# Mutating a minibinder against a Schlafen AlbA-2 domain protein

The target is a Schlafen AlbA-2 domain-containing protein from *Bifidobacterium dentium*.

Target sequence: MGPRVARSVIAGRVRWPIAALFSRGGRLVVRCSIWETYSAFANTEGGMILLGVSERSDHSLHITGVDDAHKLVQDFWNTVHDSSTISSVVLSENDVVVRHTGQGDIVSIDIPRASRERIPVYVGPNPLKGSYRRNGDGDYLCDSETVHAMLRDSDLRPLDRKIVGG

Starting minibinder: MKMTKKELYEYNKKLLKEMKDYFERQGIDIPYQISSDLIDRGNLEEAADFLRKLQRLLDRAKRQ

Every structure and binding outcome here is a computed prediction, with no experiment behind it.

## Candidate 1: Pro31 and Glu46

Computed for valine in place of the binder's Pro31 and tryptophan in place of its Glu46: much weaker binding than the parent, for now the starting design. In the parent, Pro31 rests against the target's Ile18, and Glu46 makes a backbone hydrogen bond to the target's Arg99. The candidate has no reliable bound pose, and either mutation could be responsible.

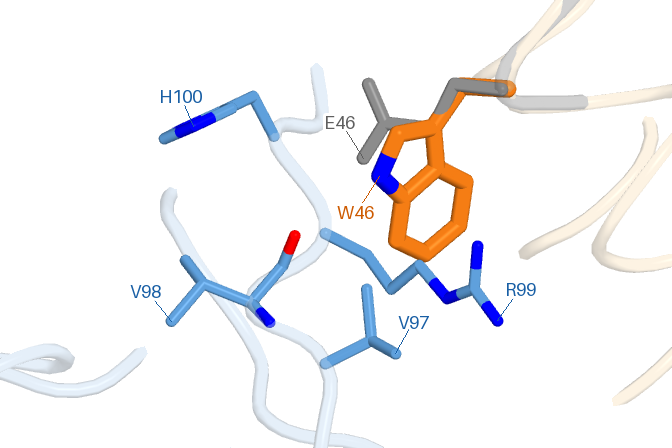
Tryptophan at 46, overlaid on the parent's pose near target Val97 to His100, with the old side chain gray, the new one orange and target residues blue. The close-ups each come from a single predicted structure, whose polar contacts are dashed; the discussion ignores those that don't recur across predictions.

## Candidate 2: Ile34

Once threonine is adopted in place of Ile34, the binder is predicted to bind far more loosely. Ile34, in the second helix, lies against the target's Val53 and Ile63. Threonine is also branched, but it is smaller and carries a hydroxyl, which probably suits this greasy patch poorly. This mutation alone leaves the model without a convincing complex.

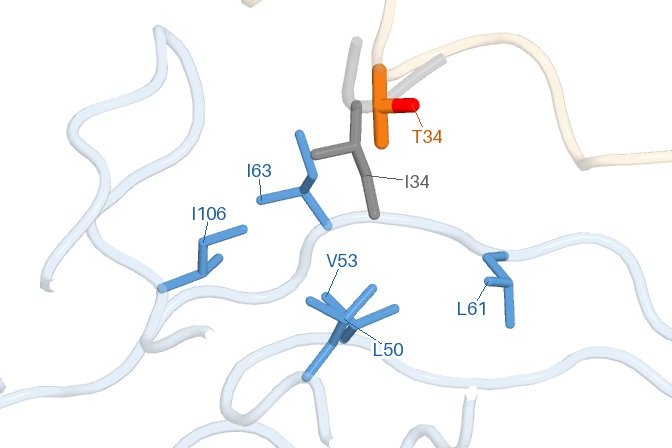
Threonine at 34, overlaid on the parent's pose among target Leu50, Val53, Leu61, Ile63 and Ile106.

## Candidate 3: Glu46 and Phe50

With phenylalanine in place of Glu46 and methionine in place of Phe50, the binder's predicted hold loosens sharply. The parent's Phe50 reaches from the third helix to the target's Met48, Leu50 and Arg99. Flexible methionine may fill that space less well than a flat ring, but with both positions changed and no dependable pose, the cause stays open.

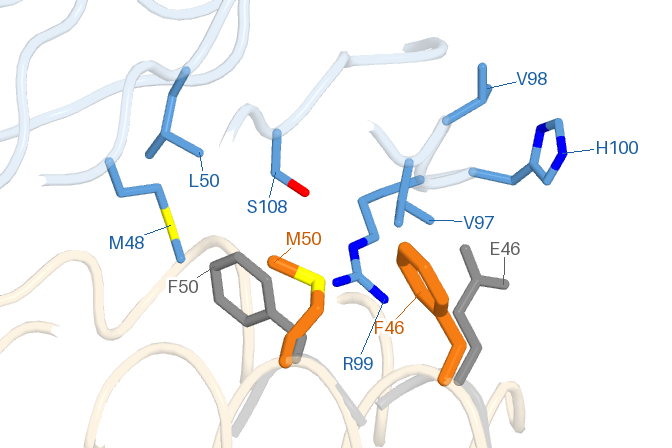
Phenylalanine at 46 and methionine at 50, overlaid on the parent's pose near target Met48, Leu50, Arg99 and Ser108.

## Candidate 4: Glu46 and Leu57

The modelled outcome of proline in place of Glu46 and tyrosine in place of Leu57 is a large loss of engagement. No clear binding mode emerges. Proline could disturb the third helix, while tyrosine may be too bulky where Leu57 meets the target's Pro17, Gly47 and Met48.

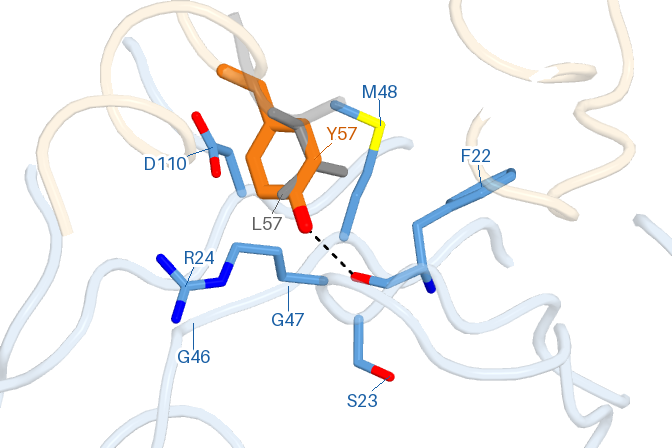
Tyrosine at 57, with target Gly46, Gly47, Met48 and Asp110.

## Candidate 5: Gln26 and Ala61

Summary for proline in place of Gln26 and valine in place of Ala61: a predicted improvement. Ala61 only grazes the target's Pro17, whereas the larger valine packs against it. In the binder's loop, Gln26 brushes the target's Ile10, and proline makes no lasting contact.

The pose also shifts. The binder's Ile30 gains the target's Val53, Leu61 and His62, while its Ile34 leaves Ile63. The added nonpolar packing may explain the gain, though neither mutation can take sole credit. This candidate becomes the parent.

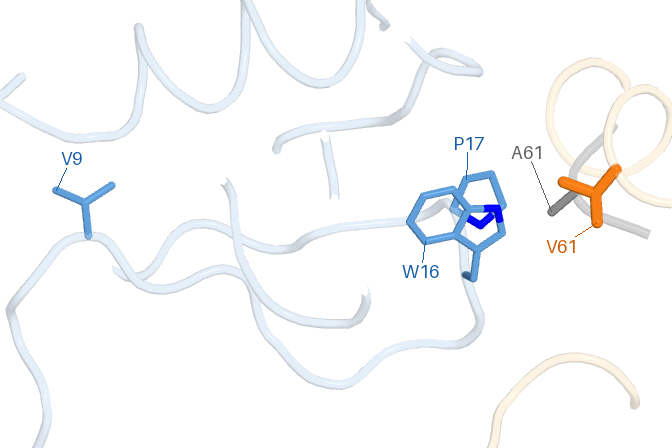
Valine at 61, with target Val9, Trp16 and Pro17.

## Candidate 6: Lys53

Computed for leucine in place of Lys53: weaker binding. Lysine sits close to the like charge of the target's Arg99, but it also hydrogen-bonds to the backbone of Asn94 and lies against Asp110. Leucine removes the charge and packs on the target's Met48 and Asp110, yet cannot make that bond.

Elsewhere, the binder's Ile30 picks up the target's Ile63, and its Glu46 loses the backbone bond to Arg99. Lysine's polar tip seems worth more than the extra packing.

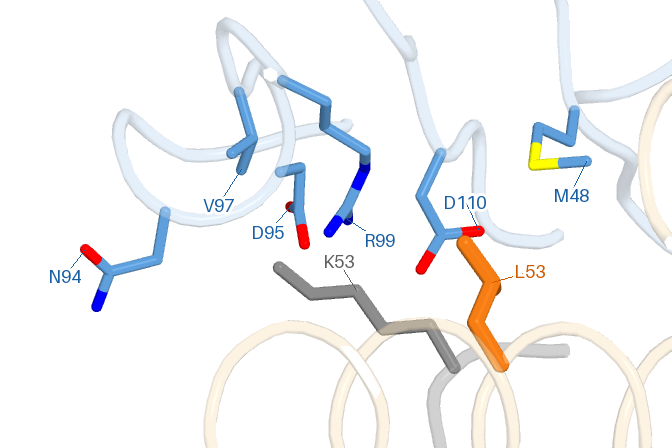
Leucine at 53, with target Met48, Asn94, Arg99 and Asp110.

## Candidate 7: Glu46

Once serine is adopted in place of Glu46, the binder is expected to bind more tightly. Serine keeps the backbone hydrogen bond to the target's Arg99 and adds a side-chain bond to it. The binder's Ile34 also regains the target's Ile63, Leu38 meets Arg99, and Arg41 meets Thr101.

An acid might look the natural partner for arginine, but the parent's glutamate forms no salt bridge. A short hydroxyl side chain apparently fits better, and this candidate is the new parent.

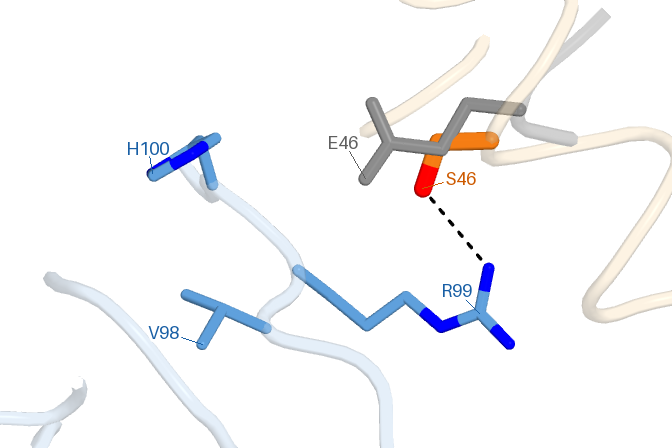
Serine at 46, with target Val98, Arg99 and His100.

## Candidate 8: Ile34 and Asp37

With leucine in place of Ile34 and isoleucine in place of Asp37, the predicted hold is essentially unchanged. Leucine keeps the target's Leu50 and Ile106 but loses Ile63. Isoleucine still touches the target's Thr101 but gives up aspartate's hydrogen bond to the Gly102 backbone.

As the pose shifts, the binder's Ile30 trades the target's Val53 and His62 for Glu55, Gln33 reaches Leu61, and Gln64 hydrogen-bonds to Glu45. Gains and losses seem to cancel, and the parent stays.

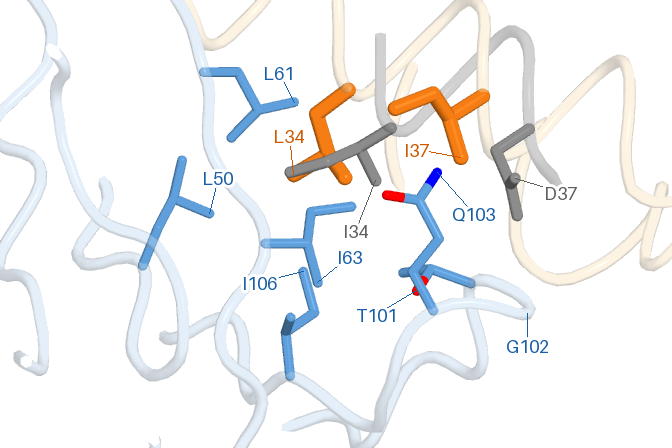
Leucine at 34 and isoleucine at 37, with target Leu50, Ile63, Thr101, Gly102 and Ile106.

## Candidate 9: Ile34 and Asp49

The computed outcome of valine in place of Ile34 and leucine in place of Asp49 is a steep loss of engagement, with no settled pose. Valine offers less surface to the target's Leu50, Ile63 and Ile106, and leucine cannot reproduce the salt bridge from Asp49 to the target's Arg99. Either could matter.

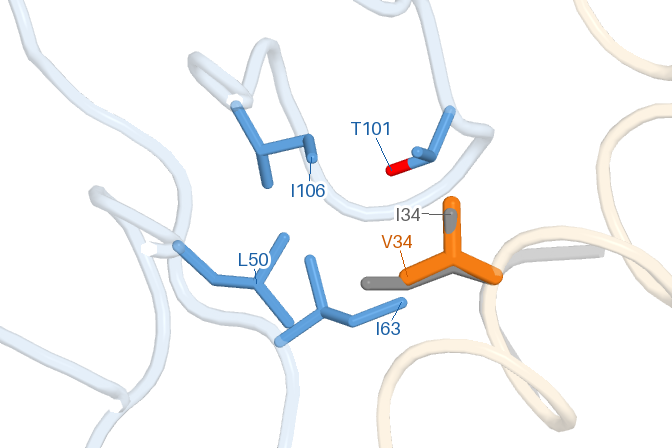
Valine at 34, overlaid on the parent's pose near target Leu50, Ile63, Thr101 and Ile106.

## Candidate 10: Leu38 and Leu57

Summary for lysine in place of Leu38 and isoleucine in place of Leu57: a major predicted setback. The binder cannot be placed with confidence. Leu38 lies against the target's Arg99, where lysine would bring a like charge. Isoleucine branches closer to the backbone than leucine and may fit less well against the target's Pro17, Gly47 and Met48.

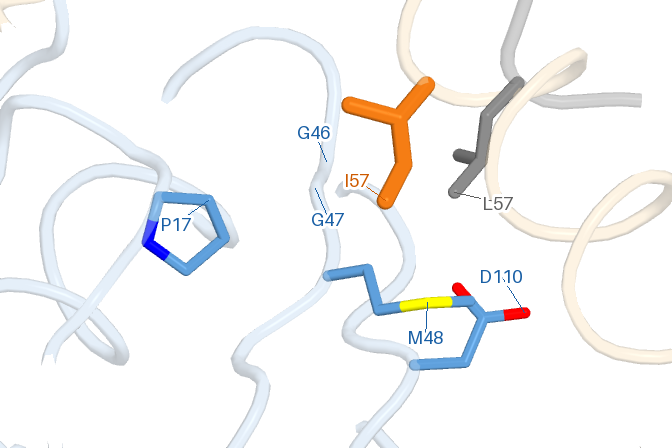
Isoleucine at 57, with target Pro17, Gly47, Met48 and Asp110.

## Candidate 11: Phe50 and Leu57

Computed for tyrosine in place of Phe50 and glutamine in place of Leu57: far weaker binding, without a trustworthy pose. Phe50 now nestles among the target's Met48, Leu50, Arg99 and Ser108, and Leu57 covers Pro17, Gly47 and Met48. Both mutations add polar groups to packed surfaces, where shedding water may be costly.

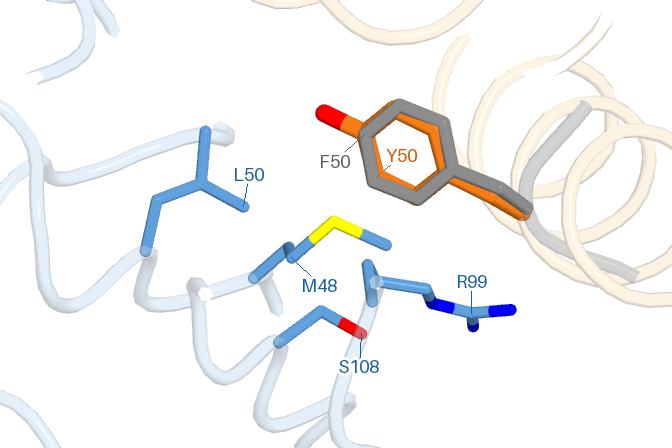
Tyrosine at 50, overlaid on the parent's pose among target Met48, Leu50, Arg99 and Ser108.

## Candidate 12: Pro26 and Asp49

Once asparagine is adopted in place of Pro26 and glutamine in place of Asp49, the binder is predicted to bind much more loosely. Its position on the target becomes uncertain. Neutral glutamine cannot form the salt bridge to the target's Arg99, which is the obvious suspect. Pro26 has no stable target contact, but replacing it could still alter the binder's loop.

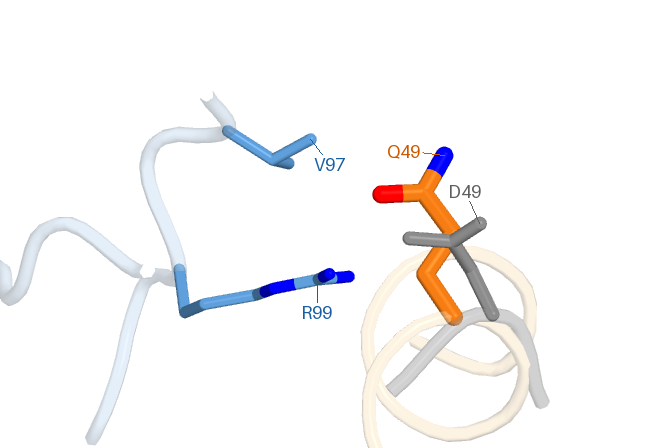
Glutamine at 49, overlaid on the parent's pose beside target Val97 and Arg99.

## Candidate 13: Asp29 and Asn43

With glutamine in place of Asp29 and glutamate in place of Asn43, the modelled hold tightens. Neither residue at 29 touches the target consistently. In the loop before the third helix, Asn43 hydrogen-bonds to the backbone of the target's His100, whereas glutamate packs against that histidine. The pose shifts, and these contacts do not readily explain the gain. Both mutations pass into the new parent.

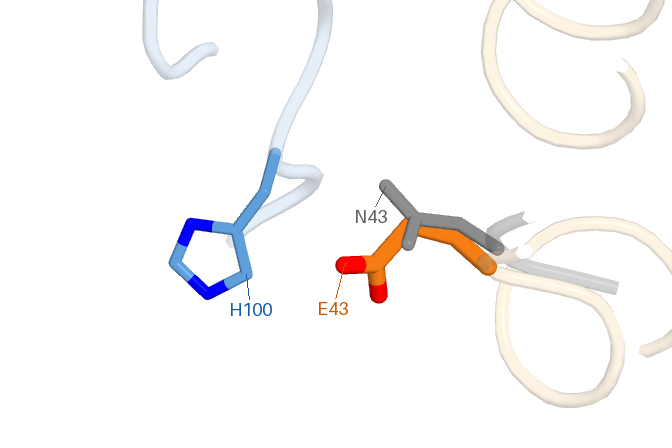
Glutamate at 43, with target His100.

## Candidate 14: Arg25 and Asp49

The predicted outcome of glutamine in place of Arg25 and leucine in place of Asp49 is a heavy loss of engagement. Position 25 makes no regular target contact either way, while leucine at 49 lets go of the target's Arg99 altogether.

The binder's Lys53 gains salt bridges to the target's Asp95 and Asp110, and Leu57 reaches Ile18. However, Gln33 and Ile34 leave the target's Ile63, and Leu38 leaves Arg99. Every candidate lacking Asp49 has fared badly, which suggests its salt bridge helps position the binder, although it is never mutated alone.

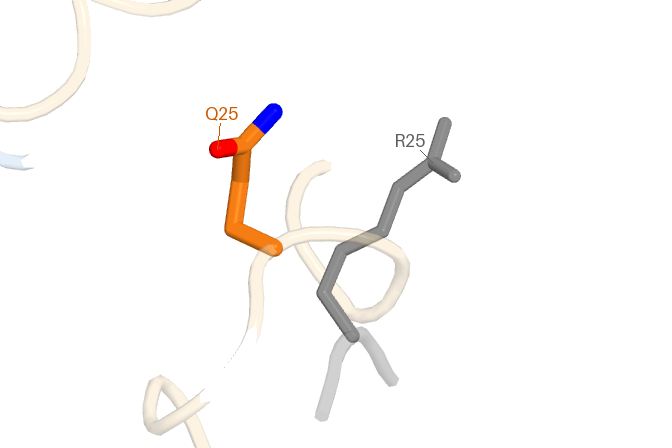
Glutamine at 25, with the parent overlaid on the new pose and no target residue near enough to draw.

## Candidate 15: Ile34 and Phe50

Summary for glutamate in place of Ile34 and serine in place of Phe50: a severe predicted setback, with no well-defined complex. Both parent residues pack on the target's Leu50. Glutamate would push a charge toward that nonpolar surface, and serine would leave most of the ring's space empty.

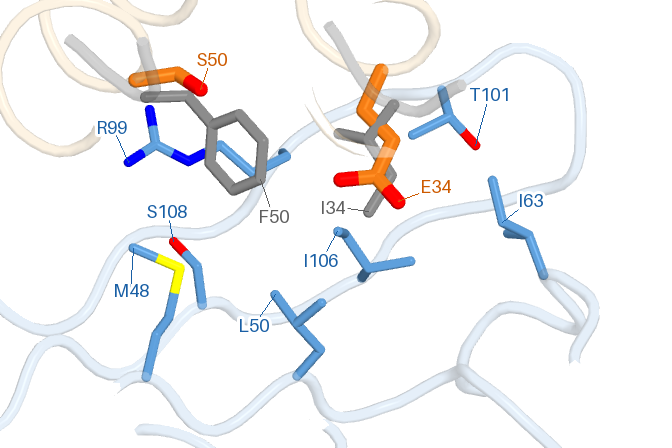
Glutamate at 34 and serine at 50, overlaid on the parent's pose near target Met48, Leu50, Ile63, Arg99 and Ile106.

## Candidate 16: Phe50

Computed for tryptophan in place of Phe50: much weaker binding. Tryptophan touches the same target residues, Met48, Leu50, Arg99 and Ser108, so the contacts do not account for the drop. Since smaller and more polar replacements also appear only in poor candidates, the site may be closely matched to phenylalanine's shape.

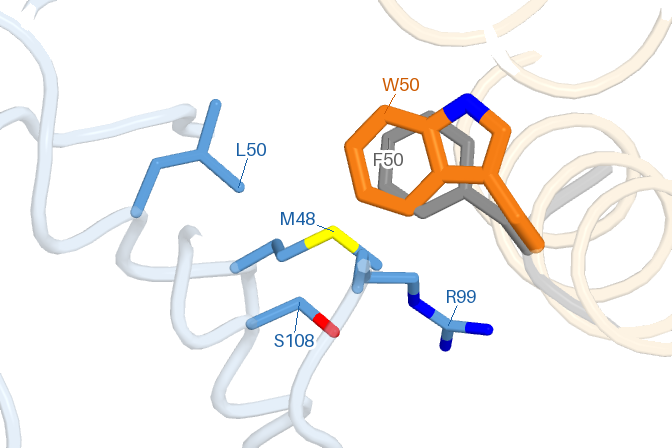
Tryptophan at 50, with target Met48, Leu50, Arg99 and Ser108.

## Candidate 17: Leu38 and Ser46

Once tyrosine is adopted in place of Leu38 and lysine in place of Ser46, the binder is expected to bind more loosely. Tyrosine keeps leucine's contact with the target's Arg99 but loses His100. Lysine gives up serine's hydrogen bonds and hardly reaches Arg99, perhaps because their charges repel. The binder's Gln33 also parts from the target's Ile63, and Arg41 from Thr101 and Gly102.

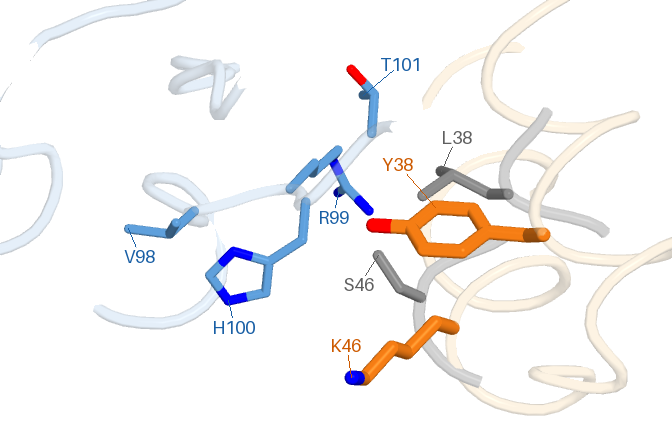
Tyrosine at 38 and lysine at 46, with target Val98, Arg99, His100 and Thr101.

## Candidate 18: Leu38 and Leu57

With phenylalanine in place of Leu38 and glutamine in place of Leu57, the predicted hold loosens greatly. Glutamine keeps leucine's contact with the target's Gly47 and adds hydrogen bonds to that residue's backbone and to Asp110. Phenylalanine, however, only skims the target's Arg99 and His100, where leucine packs.

The binder's Ser46 loses its side-chain bond to Arg99, while Gln33 leaves the target's Ile63 and Arg41 leaves Gly102. The new hydrogen bonds apparently cannot offset this wider loosening.

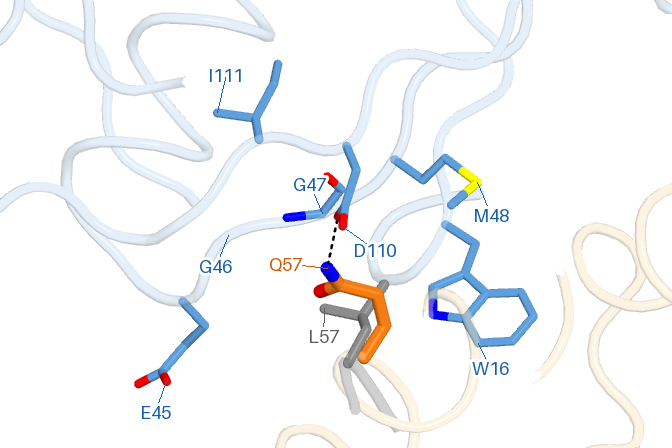
Glutamine at 57, with target Glu45, Gly47, Met48 and Asp110.

## Candidate 19: Ser46 and Gln64

The modelled outcome of phenylalanine in place of Ser46 and arginine in place of Gln64 is a large loss of engagement, with no credible pose. Phenylalanine lacks the hydroxyl that bonds to the target's Arg99 and may crowd it. At the binder's C-terminus, Gln64 hydrogen-bonds to the target's Glu45. Arginine could plausibly pair with that acid too, so position 46 is the likelier cause.

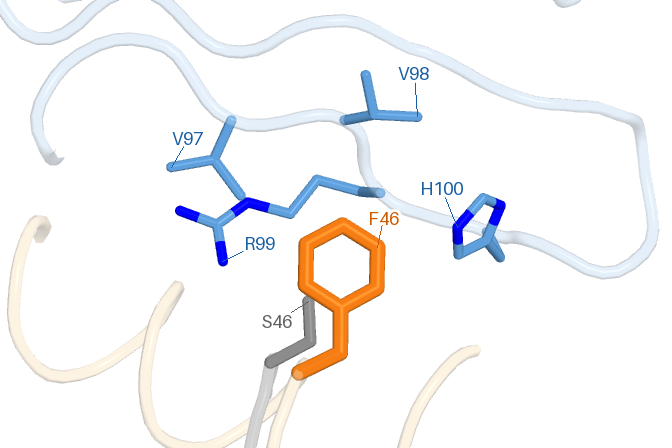
Phenylalanine at 46, overlaid on the parent's pose near target Val97 to His100.

## The final design

The best design is candidate 13, which carries Pro26, Gln29, Glu43, Ser46 and Val61. It has a confidently modelled interface and is predicted to bind far better than the starting design.

Final sequence: MKMTKKELYEYNKKLLKEMKDYFERPGIQIPYQISSDLIDRGELESAADFLRKLQRLLDRVKRQ

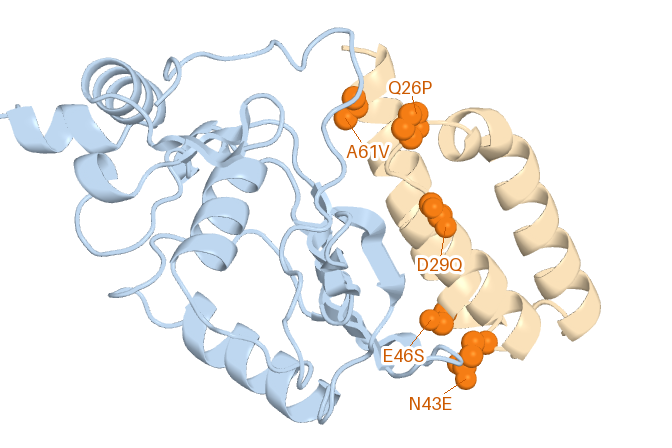
The final complex, with the target pale blue, the binder pale orange and side chains that differ from the start as orange spheres.

## What this target wants

The predictions favor closely fitted nonpolar side chains on the target's strands. The binder's Phe50 covers Met48 and Leu50, Ile34 covers Leu50, Ile63 and Ile106, and Ile30 spreads across Val53 and Leu61 to Ile63. Position 34 seems to need a full-sized aliphatic residue: leucine is tolerated in one pairing, while threonine alone is very costly. At 50, even tryptophan is a poor substitute.

Around the target's Arg99, the models favor a small hydrogen-bonding serine at binder position 46, a negative aspartate at 49 and leucine at 38. Lysine at 53 is preferred to leucine despite the nearby positive charge, probably because it reaches the target's Asn94 backbone. Leucine at 57, against the target's Gly47, also looks worth keeping.

The predictions argue against polar or undersized residues at 34, replacing Phe50, removing the charge at 49, and aromatic or positive side chains at 38 and 46. The lessons for 38, 49 and 57, and the warning against large residues at 46, come from paired mutations and are less certain than those from single changes.